# A nanobody against the toxin RelE

The target is the bacterial addiction module toxin RelE.

Target sequence: MKNFGKKQKNMPKIFWKNSVLRDIKNIDTKMQNSIRKIVENEIASNPNKGKPLKGFFNKCYSYRIGNYRIIYTAVHDGILILRVGHRKDVYRE

Starting nanobody, numbered sequentially along the chain: QVQLVESGGGLVQAGGSLRLSCAASGYTSSILAMGWYRQAPGKERELVAGIRTDVGITYYADSVKGRFTISRDNAKNTVYLQMNSLKPEDTAVYYCAASTSYETGYLYWGQGTQVTVSS

All structures and binding effects here are computed predictions, not laboratory measurements.

## Across the three CDRs

The first mutant combines G to M at position 35, D to Y at position 54 and E to H at position 103. Binder G35 grazes target F56, and D54 grazes target K17 and L82, while E103 hydrogen-bonds to target S62 and rests against I71 and Y91. The predicted effect is negative. No reliable binding mode emerges, and the mutations cannot be judged separately.

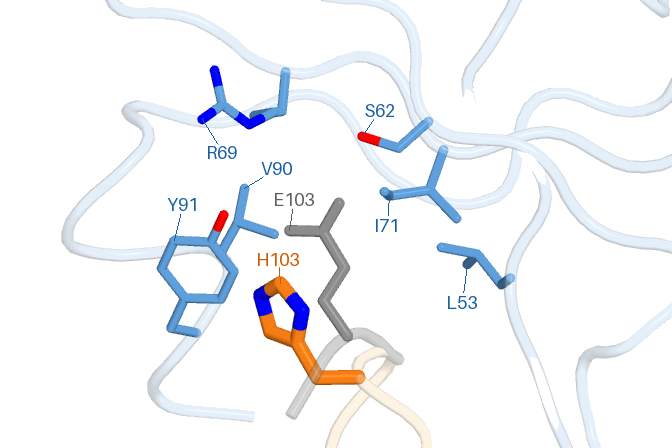
E to H at position 103, overlaid on the earlier pose near target S62, R69, I71 and Y91, with the old side chain gray, the new one orange and target residues blue. Each close-up shows one of several predicted models, with close polar atoms joined by dashes; the discussion ignores those that don't recur across predictions.

Next comes S to L at position 101 in CDR3, where the serine brushes target F57, Y91 and E93. The predicted effect is neutral, so the starting sequence remains the working design. Leucine meets target V90, but this hydrophobic contact apparently adds little.

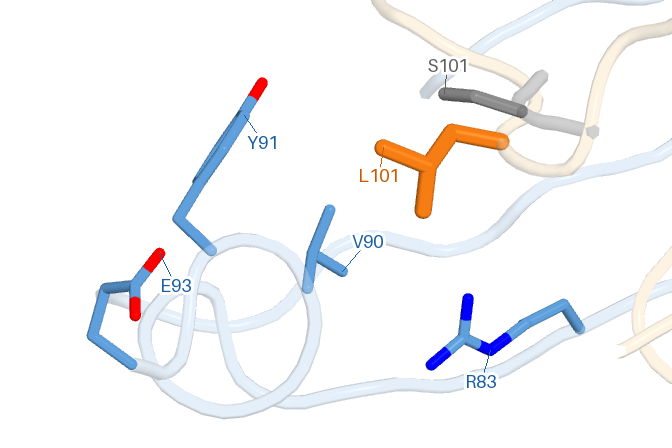
S to L at position 101, near target R83, V90, Y91 and E93.

In CDR2, G to P at position 56 replaces a residue with no lasting target contact. The predicted effect is positive, and this becomes the working design. Contacts do not explain the gain, since proline makes no persistent ones either. Its ring may hold the loop in a useful shape.

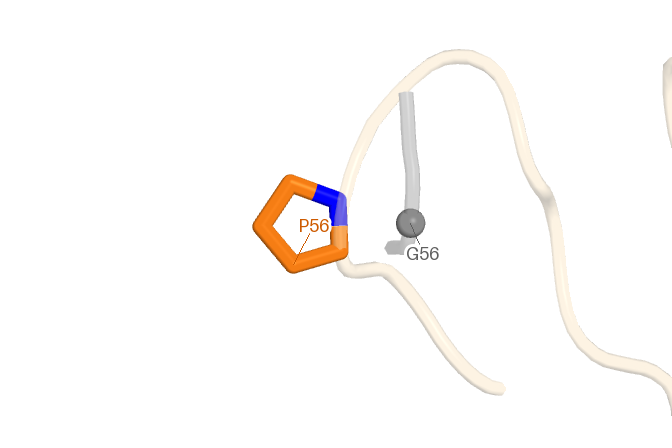
G to P at position 56, with no target residue near enough to show.

The following mutant carries R to E at position 52, S to D at position 101 and T to A at position 104. In the working design, R52 lies against target F57, S101 hydrogen-bonds to the backbone of target V90, and T104 touches target Y91. Together their predicted effect is positive, and all three are kept.

E52 still meets F57, while D101 only skims target F57 and K88, and A104 skims R92. Elsewhere, binder D54 gains a salt bridge to target K17, V55 reaches L82 and I57 reaches T73, although S99 loses F56. Added negative charge may suit this basic target, but no single mutation can take the credit.

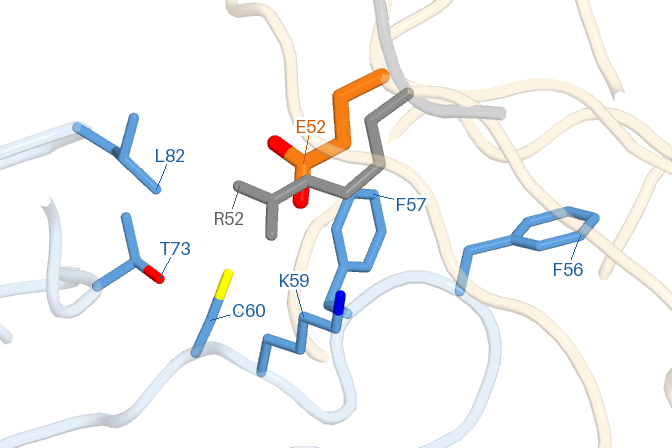
R to E at position 52, near target F56, F57, K59 and C60.

## CDR3 and its neighbors

G to Y at position 35, S to G at position 99 and Y to D at position 102 arrive together. Binder G35 lightly touches target F56, S99 contacts F57, and Y102 lies across F57, I71, L82 and R83. The predicted effect is strongly negative, with no dependable placement of the binder. Crowding at 35 or the loss of the ring at 102 could each contribute.

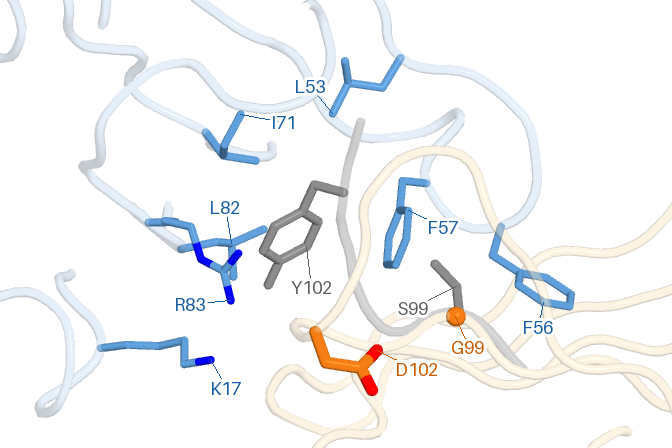
Y to D at position 102 and S to G at position 99, overlaid on the earlier pose near target F56, F57, I71, L82 and R83.

Another mutant joins I to L at position 57 and D to Y at position 101 with Y to D at position 102. Binder I57 touches target T73, D101 skims F57 and K88, and Y102 covers the same patch as before. Again the predicted effect is strongly negative and the binding mode uncertain. Suspicion falls on the shared aspartate at 102, a short, charged side chain facing a largely nonpolar surface, though it is never tested alone.

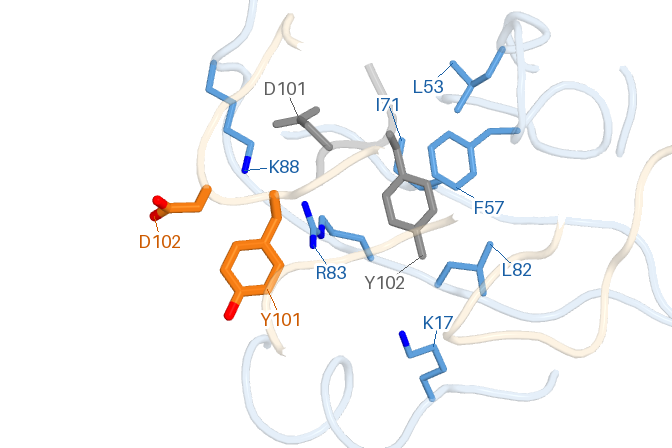
Y to D at position 102 and D to Y at position 101, overlaid on the earlier pose near target F57, I71, L82, R83 and K88.

S to K at position 99 lengthens a small side chain beside target F57. This mutation alone has a large negative predicted effect. Lysine touches both target F56 and F57, so more contact need not mean a better fit. Its bulk and charge are probably hard to bury beside these rings.

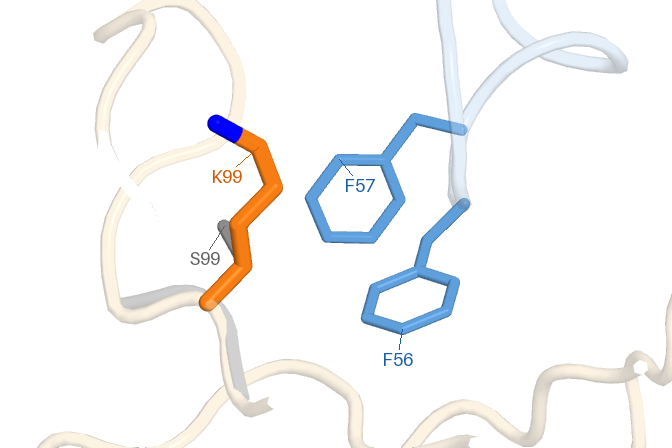
S to K at position 99, beside target F56 and F57.

## The flanks of CDR2 and CDR3

With Y to H at position 59, the residue replaced rests against target N58. The predicted effect is neutral, and tyrosine stays. Histidine hydrogen-bonds to target N58 and the F56 backbone and touches F56 and K59, while binder L47 loses target G55. The new bonds may merely replace bonds to water.

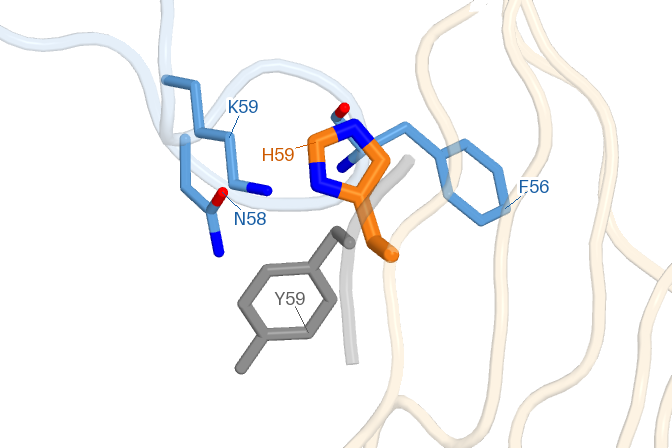
Y to H at position 59, near target F56, N58 and K59.

Y to H at position 106 removes a tyrosine that lies along target R92 and hydrogen-bonds to it. Predicted binding is essentially unchanged, and the mutation is not kept. Histidine has no lasting target contact, suggesting that the R92 interaction contributes little.

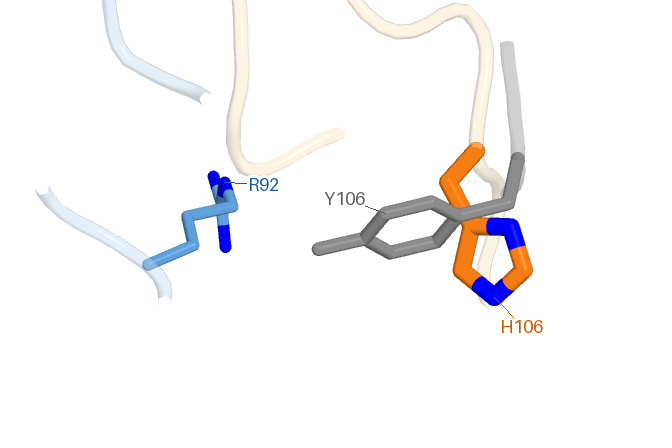
Y to H at position 106, near target R92.

D to E at position 101 extends a side chain that skims target F57 and K88. Here too the predicted effect is neutral, so aspartate remains. Glutamate only brushes F57, as might be expected at a tolerant edge of the interface.

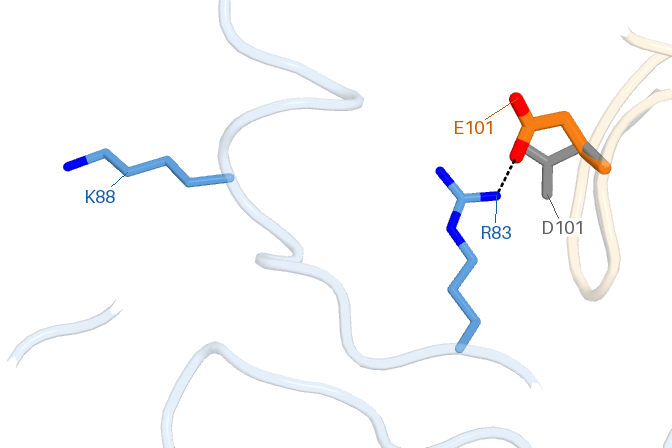
D to E at position 101, near target R83 and K88.

## The aromatic residues of CDR3

Y to R at position 102 replaces the ring spanning target F57, I71, L82 and R83. The predicted effect is negative. Arginine keeps F57 and L82 but loses the others and brings its positive charge close to target K17. Poorer packing and repulsion probably outweigh a new contact between binder I57 and target K59.

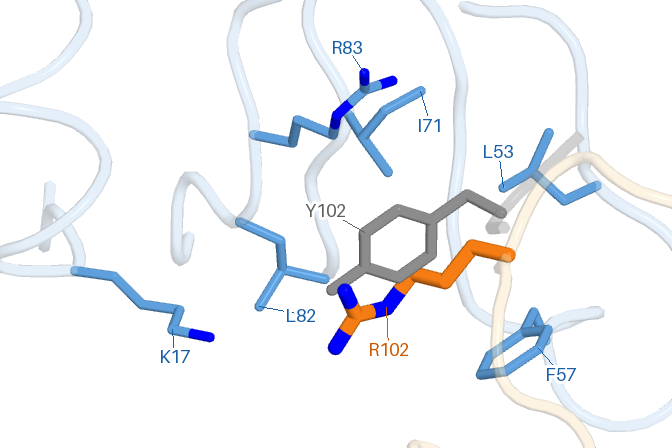
Y to R at position 102, among target K17, F57, I71, L82 and R83.

Y to E at position 106 puts an acid in place of the tyrosine bonded to target R92. The predicted effect is neutral, leaving the working design as it is. Despite the opposite charges, glutamate forms no stable contact, which again suggests that this position matters little.

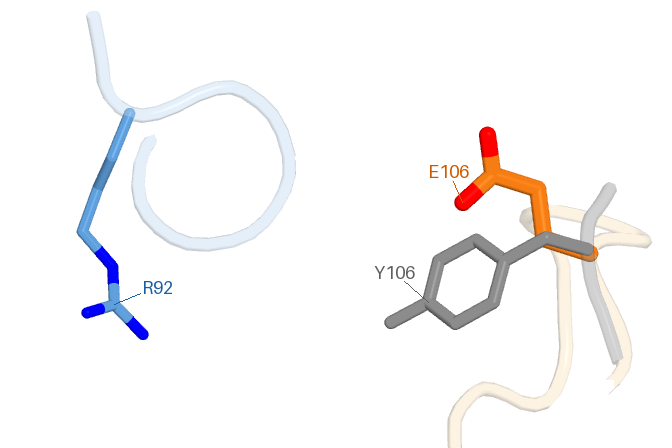
Y to E at position 106, near target R92.

## Around the target's F56 loop

E to F at position 52 changes a CDR2 residue that lies against target F57. The predicted effect is positive, and the mutant becomes the working design. Phenylalanine retains F57 and adds target C60, although binder I57 loses target T73 and T58 loses a backbone hydrogen bond to target K59. A nonpolar ring likely suits this spot better than a carboxylate, so the earlier gain need not have come from the charge at 52.

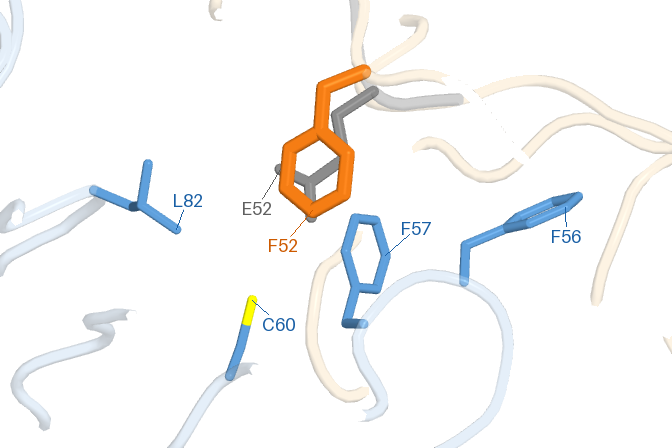
E to F at position 52, near target F56, F57, C60 and L82.

G to S at position 35 adds a small side chain where glycine grazes target F56. The predicted effect is strongly negative. Serine makes no lasting target contact, and binder L32, Y37 and F52 lose target F57, F56 and C60 respectively, while Y59 gains F56. Glycine seems to leave room for the F56 ring, which would also fit the results for mutants containing methionine or tyrosine here.

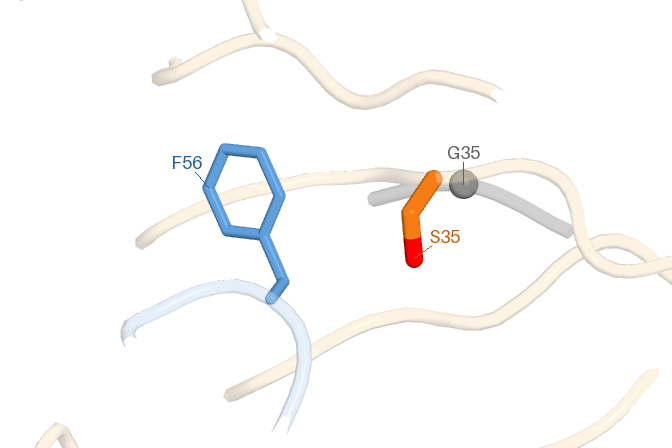
G to S at position 35, beside target F56.

Y to N at position 59 shortens a side chain now touching target N58 and K59. With a neutral predicted effect, it is not adopted. Asparagine trades that packing for a hydrogen bond to N58, and, like histidine, appears to be an even exchange.

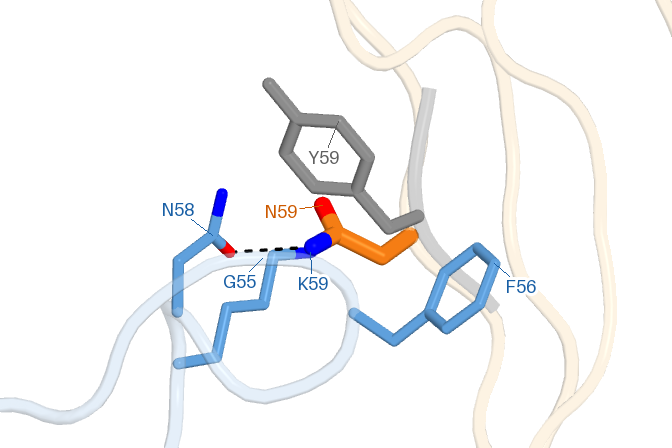
Y to N at position 59, near target G55, F56, N58 and K59.

A further mutant combines L to E at position 32, D to E at position 101 and Y to M at position 102. Binder L32 contacts target F57, D101 brushes F57 and Y91, and Y102 spans F57, I71, L82 and R83. Their joint predicted effect is strongly negative.

E32 still meets F57, E101 grazes it, and M102 keeps the tyrosine's partners except R83. Since glutamate at 101 was neutral earlier, the likelier causes are a charge against F57 at 32, the missing ring at 102, or both.

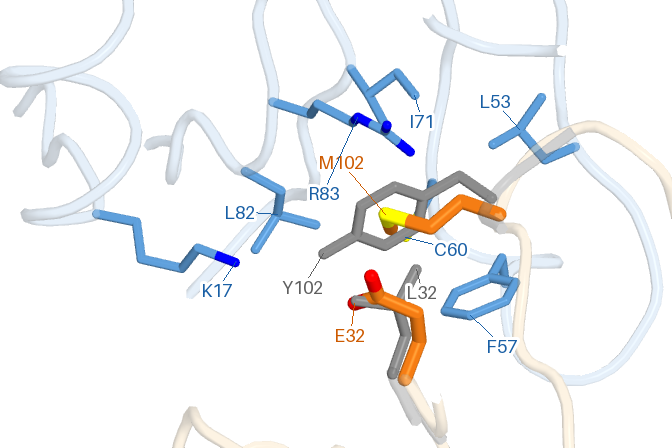
Y to M at position 102 and L to E at position 32, near target F57, C60, I71, L82 and R83.

## What the target asks of a binder

The best design carries F52, P56, D101 and A104. Its interface is modelled with confidence, and its predicted binding is far better than that of the start.

Final sequence: QVQLVESGGGLVQAGGSLRLSCAASGYTSSILAMGWYRQAPGKERELVAGIFTDVPITYYADSVKGRFTISRDNAKNTVYLQMNSLKPEDTAVYYCAASTDYEAGYLYWGQGTQVTVSS

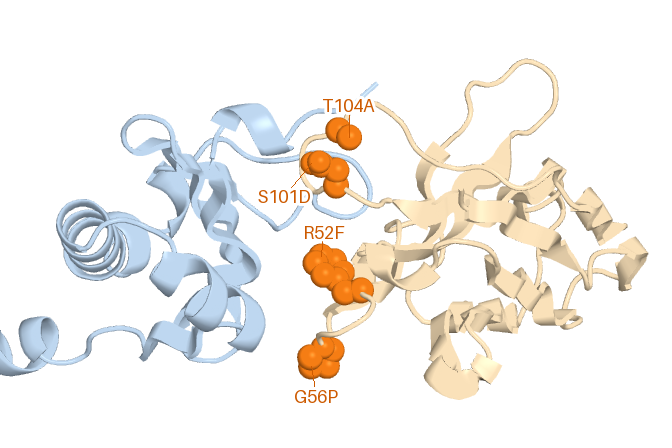
The final complex, with the target pale blue, the binder pale orange and side chains that differ from the start as orange spheres.

The predictions favor a close, mostly nonpolar fit around target F56 and F57. Binder A33, Y37, L47, A97 and L107 surround F56, while L32, A33, F52, S99 and Y102 meet F57. The preferred residues are glycine at 35, a small side chain at 99, phenylalanine at 52 and tyrosine at 102, which also reaches target I71, L82 and R83. Proline at 56 is favored without any lasting contact.

Around this core, binder V55 touches target K17, L80 and L82, D54 forms a salt bridge with K17, and E103 pairs with R69 and hydrogen-bonds to S62. These residues look well matched, though none is tested alone. Positions 59, 101 and 106 tolerate the single substitutions tried. The predictions argue against adding a side chain at 35, placing a long, charged one at 99, or giving up the ring at 102, as with an arginine that approaches target K17.